What a helical minibinder meets on the sheet of a MoaD/ThiS family protein

The surface the binder covers is one face of a small β-sheet together with the loops around it. Nonpolar side chains fill much of the middle, lysines and acidic residues sit toward the edges, and the chain's tail, ending in two glycines, runs along one side. The target is a MoaD/ThiS family protein from the TACK group of archaea; members of this family are small, ubiquitin-like sulfur carriers. The binder is a 90-residue helical minibinder. Every effect described here rests on an interface score computed by a structure prediction model; the structures are modelled as well, and nothing has been measured.

Target sequence: MKEIKVRIYPDLKNVMVIEVNTLSVKEVLETLKDVLKLQGQYVIVKNGKILGDEEYISNHDEITLVPVIEGG

Starting design: MSELEEFRKKAEEAGENPEEDIVFIIVFMQMILAKRGEKYSPKDLDALYEALTPKERKAVLDFIDKYAGEPKDSKEVKKEIKKKADELVQ

Computed backbone of the complex, before any changes:
């Protein structure tokens, strides 16, 4: 079992600790969307970069969820 | 993409929370593109920046210069970036 620290824009001072089964960005996003009841699409930001679906994070990483803002 | 690398380094050097600055900048660029009705790739910071007009890029860089490393109220910053995006895209 892996554990990550998560913040969600715009509440960037509130860090949550969440358990995940895998560390792929795609599966982490799916898990976080379900656990946190998120609506819409999100991306993971880590170390000033937006991570792609095929990337991996590390156990105990701190990441930020940022909503994808759609026009229309 | 030396401009975005430079702003990231500026934020890291100046602030206790450089990740927050970068997150707001990502959101600011997304708001600009969404206001124009532009479809964009959300997974590529450089692609977001390159999709902006020169005027919009300057506004993003000016925001960085103003807010990087400064203590911020997230609610006020969110309002400010929305206001600026609305002004940029009539």
């Amino acid at each position: 079992m892996k554990e990550i620290k998560v913040r969600i824009y715009p509440d960037l001072k509130n860090v949550m600790v969440i358990e995940v089964n895998t560390l792929s960005v795609k599966e982490v996003l799916e898990t976080l969307k379900d656990v946190l009841k998120l609506q819409g699409q999100y991306v993971i930001v880590k170390n000033g970069k937006i991570l792609g679906d095929e990337e991996y994070i590390s156990n105990h990483d701190e990441i930020t969820l940022v909503p994808v803002i759609e026009g229309g | 993409m030396s401009e975005l690398e430079e702003f990231r380094k500026k934020a890291e050097e100046a602030g206790e929370n450089p990740e927050e600055d970068i997150v707001f900048i990502i959101v600011f660029m997304q708001m600009i593109l969404a206001k124009r009705g532009e479809k964009y790739s959300p997974k590529d910071l450089d692609a977001l920046y390159e999709a902006l007009t020169p005027k919009e890029r300057k506004a993003v860089l000016d925001f960085i210069d103003k807010y990087a490393g400064e203590p911020k109220d997230s609610k006020e910053v969110k309002k400010e970036i929305k206001k600026k995006a609305d002004e940029l895209v009539q």

On the target, strand residues R7, V43, V45, T64, V66 and P67 form the floor of the site. Around them lie the loops holding Y9 to K13, K46 to D53, and V68 to G72. The binder lays its helix 2 across this floor. In the starting design V23 packs on Y9, L12, T64 and V66, I26 packs on V45 and I50, and Q30 hydrogen-bonds to the backbone of P67 and I69. E19 and E20 sit near the target's lysines, and on the loop after helix 2, K43 forms a salt bridge with D53. Each design below is compared with the current lead, which at first is this starting design.

What happens with V23→Q + I81→N? V23 is in the middle of helix 2, against Y9, L12, T64 and V66. I81, on helix 5, only grazes Y9. Both changes swap a nonpolar side chain for a polar amide.
Result: the predicted effect is strongly negative, and the current lead stays. The model no longer places the binder dependably, so there are no new contacts to read. A likely reason is that an amide at position 23 is poorly suited to nonpolar surroundings, though I81→N may contribute.

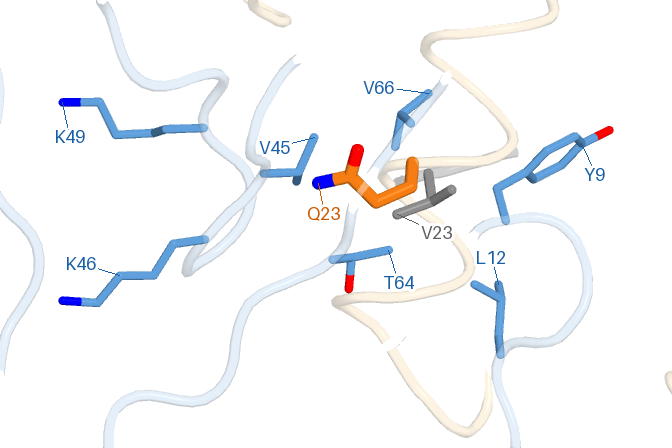
Close-up of V23→Q laid onto the earlier design's pose, with the old side chain in gray, the new one in orange and target residues including Y9, L12, T64 and V66 in blue. These views use one predicted model apiece and draw its polar contacts as dashes; only those that persist from model to model count as bonds in the text.

What happens with K43→Y + I64→L? K43 packs on target V43 and pairs its charge with D53. I64, on helix 4, has no steady contact with the target.
Result: the calculation sees no real difference, and the current lead stays. Y43 gives up the salt bridge but hydrogen-bonds to the target's Q41 and packs on V43 and G52. The new contacts may roughly make up for the lost charge pair.

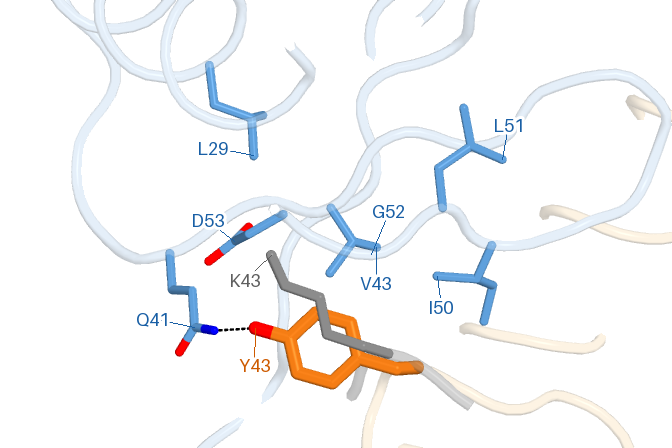
Close-up of K43→Y near target residues V43, G52 and D53.

What happens with I22→F + M31→P? Both positions are on helix 2: I22 packs on G48, and M31 packs on I69 near the other end of the site.
Result: this design is strongly disfavored by the calculation, and the current lead stays. The predicted complex loses its definition, leaving no contacts to compare. Proline fits badly inside a helix, which is probably enough to disturb helix 2; the part played by F22 cannot be separated.

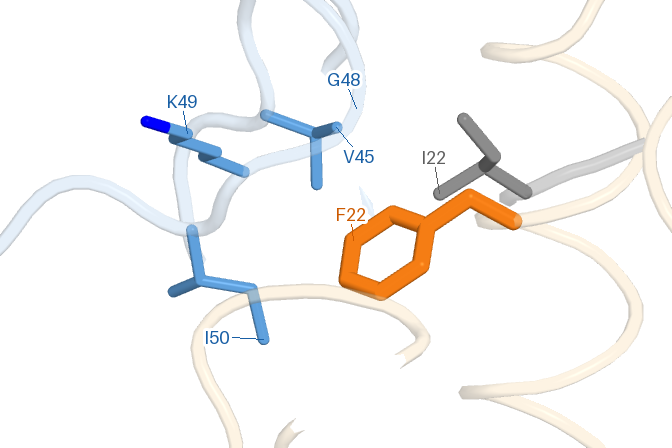
Close-up of I22→F near target residues V45, G48 and I50.

What happens with I22→V + V23→F? These neighbors on helix 2 face different places, I22 toward G48 and V23 toward Y9, L12, T64 and V66. One side chain shrinks slightly while the other grows into an aromatic ring.
Result: predicted affinity is plainly lower, and the current lead stays. V22 still packs on G48, and F23 keeps all its old partners and adds V45, but the binder's F24 loses its packing on L12. The larger ring may crowd its surroundings, so that extra contact comes at a price.

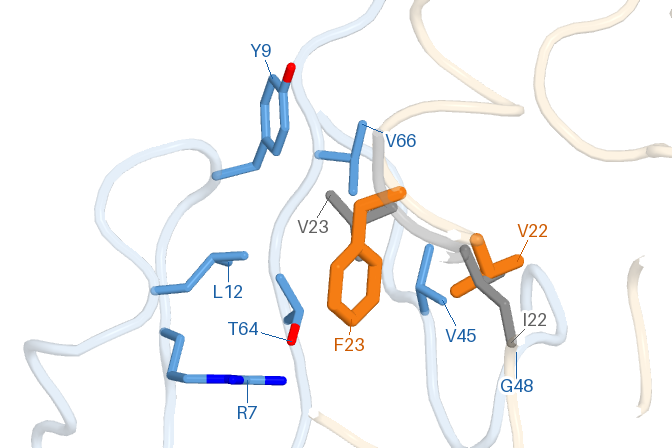
Close-up of V23→F and I22→V near target residues Y9, L12, G48 and V66.

What happens with M31→Y + I81→L? M31 packs on I69 from helix 2, and I81 on helix 5 grazes Y9.
Result: the predicted effect is neutral, and the current lead stays. Y31 still packs on I69, while L81 has no steady contact. Both methionine and tyrosine offer I69 a broad, largely nonpolar surface, which may be why the exchange costs little.

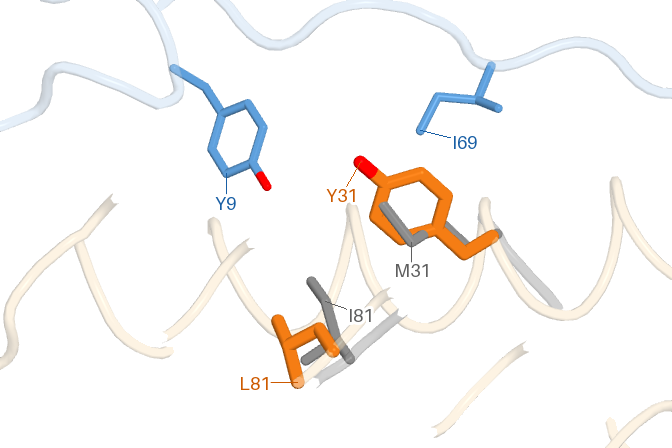
Close-up of M31→Y and I81→L near target residues Y9 and I69.

What happens with V23→A + L45→M? V23 again covers Y9, L12, T64 and V66, this time giving way to a much smaller side chain. L45, on helix 3, lies at the margin of G48 and I50.
Result: predicted affinity is about unchanged, and the current lead stays. A23 packs only on L12, and M45 remains marginal. I26 now packs on V66, while A34 loses I69. Alanine is small but still nonpolar, and I26 may cover part of the space it leaves.

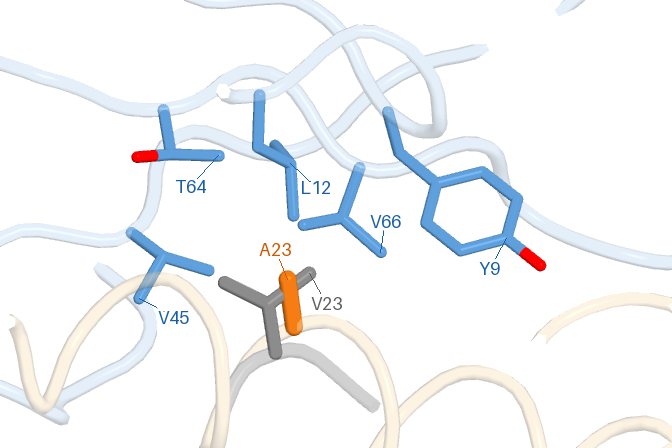
Close-up of V23→A near target residues Y9, L12, T64 and V66.

What happens with A34→Y + I81→L? A34 is near the end of helix 2, beside I69 and E70 at the start of the target's tail. I81 only grazes Y9.
Result: the calculation neither favors nor disfavors the pair, and the current lead stays. Y34 keeps I69 and E70 and reaches G71, but M31 loses its packing on I69, and L81 touches nothing steadily. The larger ring may simply take over surface that M31 had covered.

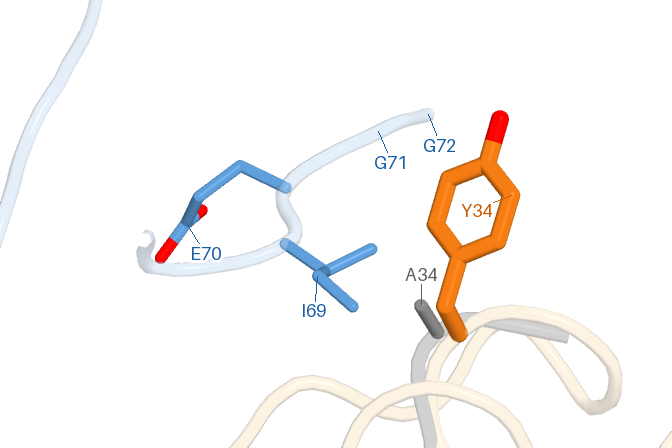
Close-up of A34→Y near target residues I69, E70, G71 and G72.

What happens with A34→Q + L45→E? The same alanine beside I69 and E70 becomes a longer, uncharged polar residue, and L45, at the margin of G48 and I50, becomes acidic.
Result: no meaningful change is predicted, and the current lead stays. Q34 adds G71 to its packing. E45 packs on K49 and hydrogen-bonds to the backbone of I50, and R8 gains a hydrogen bond to the backbone of G48. A negative charge near K49 is reasonable chemistry, yet these additions do not lift the prediction.

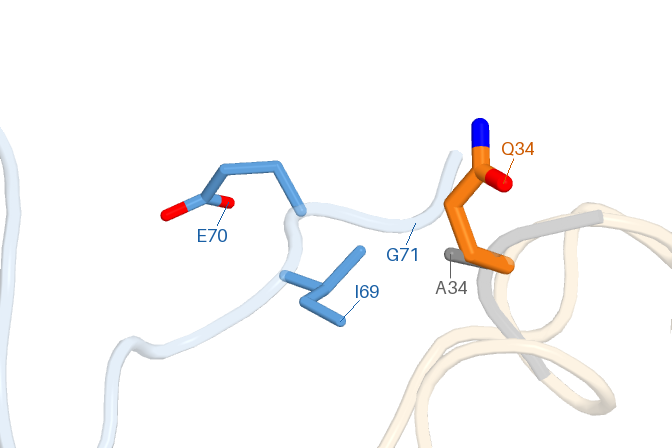
Close-up of A34→Q near target residues I69, E70 and G71.

What happens with E20→Y + I81→M? E20, on helix 2, packs on L12 and forms a salt bridge with K13. I81 grazes Y9 from helix 5.
Result: the prediction holds level, and the current lead stays. Y20 packs on R7 and L12 and hydrogen-bonds to the backbone of L12; M81 packs on Y9, and S74 packs on P10. Against that, E19 loses its hydrogen bond to the backbone of N47, and M31 loses I69. Gains and losses seem to balance.

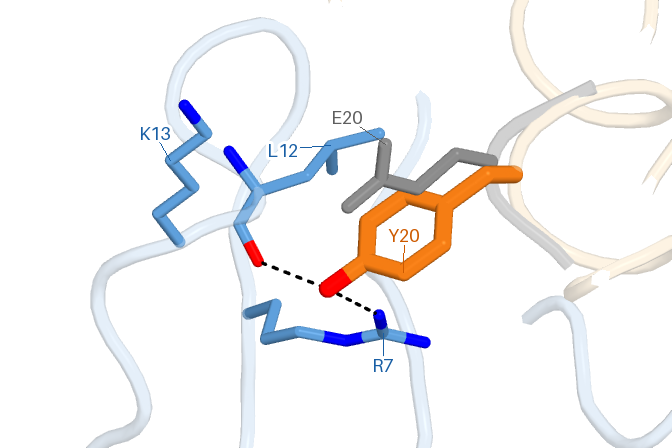
Close-up of E20→Y near target residues R7, L12 and K13.

What happens with E20→S + Q30→R? E20 holds L12 and K13. Q30, farther along helix 2, packs on I69 and hydrogen-bonds to the backbone of P67 and I69.
Result: the predicted effect is plainly negative, and the current lead stays. The binder shifts on the target. S20 hydrogen-bonds to R7, and R30 packs on I50 but no longer holds P67 and I69. Contacts from E19, V23 and A34 are lost too. Losing Q30's polar hold may let the helix move, though E20→S changes at the same time.

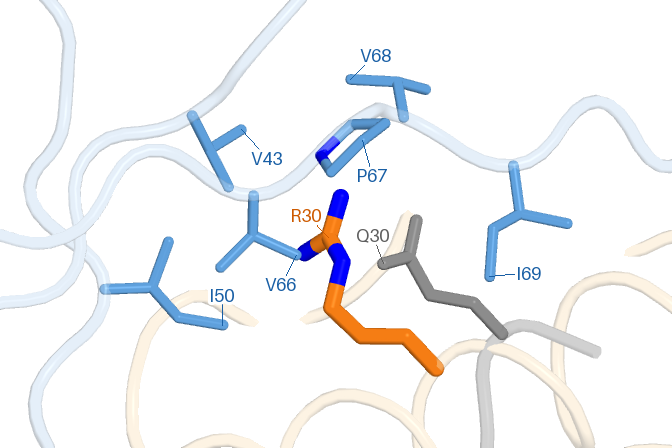
Close-up of Q30→R near target residues I50, P67 and I69.

What happens with Q30→R + A34→D? Q30 has the same contacts with P67 and I69, and A34 packs on I69 and E70.
Result: the design is strongly disfavored, and the current lead stays. No dependable arrangement of the two chains emerges. D34 would bring a negative charge close to the target's acidic E70, a likely source of repulsion, but R30 may be just as responsible.

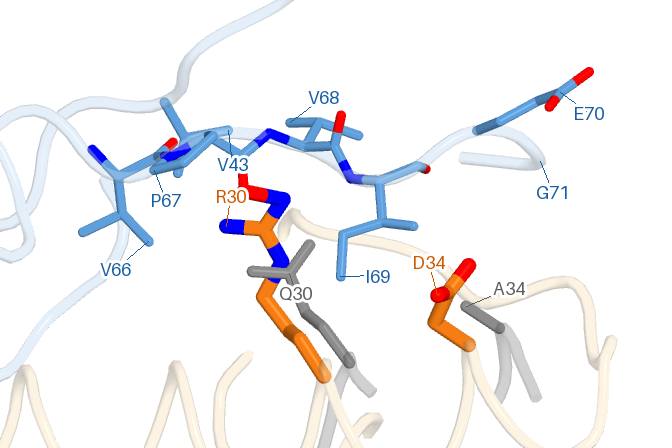
Close-up of Q30→R and A34→D near target residues P67, I69, E70 and G71.

What happens with P18→K + F24→H? P18 sits in the loop before helix 2, with no steady target contact. F24, on helix 2, packs on Y9 and L12.
Result: predicted affinity is higher, and this design becomes the current lead. K18 still touches nothing steadily, and H24 only grazes Y9. The gains are on and beside helix 5: D73 forms a salt bridge with K13, S74 packs on L12 and K75 packs on P10. These may outweigh the lost phenylalanine packing, but the pair does not show which change matters.

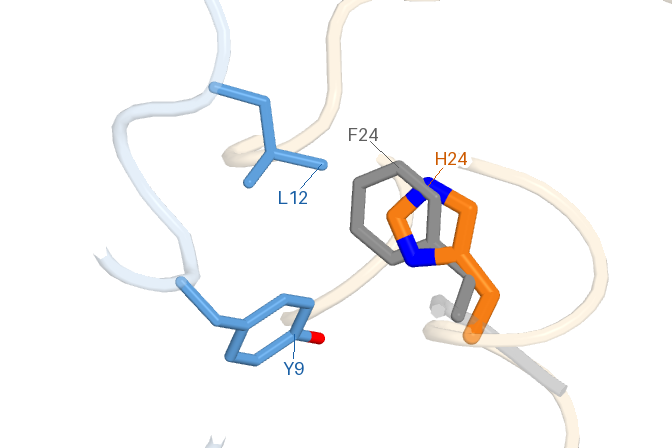
Close-up of F24→H near target residues Y9 and L12.

What happens with V23→W + K43→V? In the new lead V23 packs on Y9, V45 and V66, while K43 packs on V43 and I50 and keeps its salt bridge with D53.
Result: the predicted effect is strongly negative, and the current lead stays. W23 touches more residues than valine did, adding R7, L12 and T64, and H24 hydrogen-bonds to Y9. V43 of the binder keeps only I50. E20 loses its salt bridge with R7, D73 its salt bridge with K13, and Q30 its hydrogen bond to the backbone of P67. The bulky indole may disturb its neighbors, and the missing lysine charge may add to the cost.

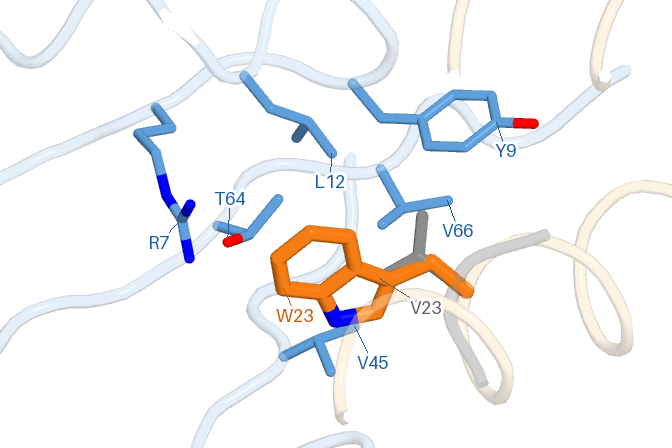
Close-up of V23→W near target residues R7, Y9, L12, V45, T64 and V66.

What happens with E20→A + Y40→F? In the current lead E20 packs on R7 and L12 and forms a salt bridge with R7. Y40, in the loop after helix 2, packs on V68 and hydrogen-bonds to the backbone of I69.
Result: the calculation registers little change, and the current lead stays. A20 only grazes L12, and F40 keeps V68 but loses the hydrogen bond, as expected without a hydroxyl. D73 also loses K13, while H24 gains a hydrogen bond to Y9. The contacts alone do not explain why so many losses cost so little.

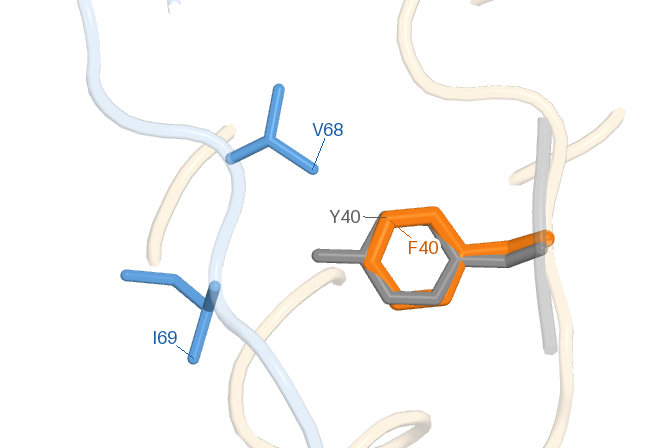
Close-up of Y40→F near target residues V68 and I69.

What happens with E19→D + K78→H? E19, at the start of helix 2, packs on V45 and K46 in the current lead. K78, on helix 5, packs on Y9 and P10.
Result: the pair is favored by the calculation, and this design becomes the current lead. D19 packs on N47 and hydrogen-bonds to the backbone of N47 and G48. H78 both packs on and hydrogen-bonds to Y9. S74 packs on Y9 and P10, and K75 forms a salt bridge with D11. The added polar and charged contacts are a plausible reason, shared between the two changes.

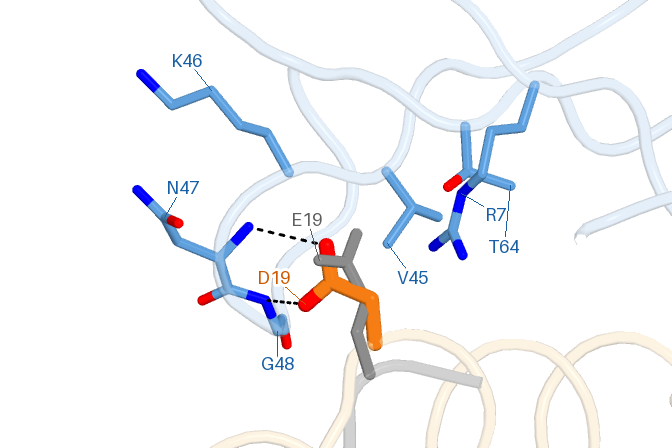
Close-up of E19→D near target residues V45, K46, N47 and G48.

What happens with L48→M + G69→K? L48 is on helix 3 and G69 on helix 4, and neither has a steady contact with the target.
Result: predicted affinity is higher again, and this design becomes the current lead. M48 and K69 also stay clear of the target, and Y40 loses its packing on V68. The contacts do not explain the gain; an effect within the binder itself is possible but not shown.

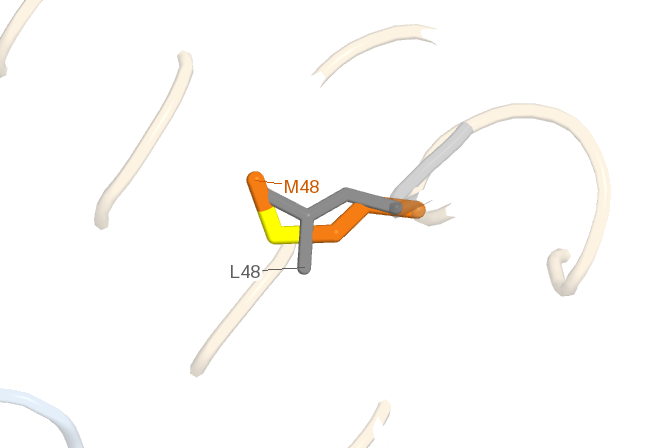
Close-up of L48→M, with no target residue near enough to be drawn.

This last design is the overall best, and its predicted affinity is far higher than that of the starting design. It carries P18→K, F24→H, E19→D, K78→H, L48→M and G69→K.

Final design: MSELEEFRKKAEEAGENKDEDIVHIIVFMQMILAKRGEKYSPKDLDAMYEALTPKERKAVLDFIDKYAKEPKDSKEVHKEIKKKADELVQ

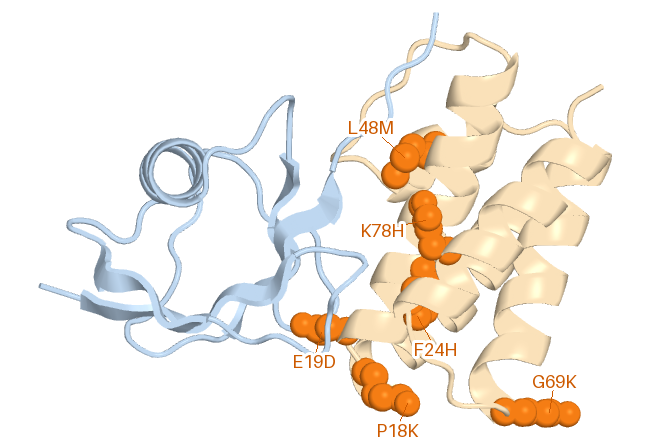
The whole final complex, with the target in pale blue, the binder in pale orange and the side chains that differ from the start as orange spheres.

What does this target want from a binder? The predictions favor a helix laid across the sheet with a modest nonpolar residue at position 23, facing Y9, V45 and V66. Valine stays in the lead and alanine holds level, while designs with glutamine, phenylalanine or tryptophan there all fall, each alongside a second change. I22, by G48, is best left alone, since both designs that alter it do worse. Position 31 accepts methionine or tyrosine against I69; proline is a poor choice within the helix.

Q30 looks worth keeping for its hydrogen bonds to the backbone of P67 and I69, as both designs with arginine there lose ground. Position 34 tolerates alanine, tyrosine or glutamine, but an acidic residue near E70 is a risk. Position 20 is more forgiving: tyrosine or alanine leaves the prediction level, and serine falls only together with Q30→R. At position 43, lysine pairs with D53 and tyrosine can stand in, while valine appears only in a failing pair.

At the edges, polar and charged side chains suit the target: aspartate at 19 for the backbone of N47 and G48, histidine at 78 for Y9, and lysine at 75 for D11. More contact is not automatically better, as tryptophan at 23 shows, and some gains, like the last one, come from positions that never touch the target.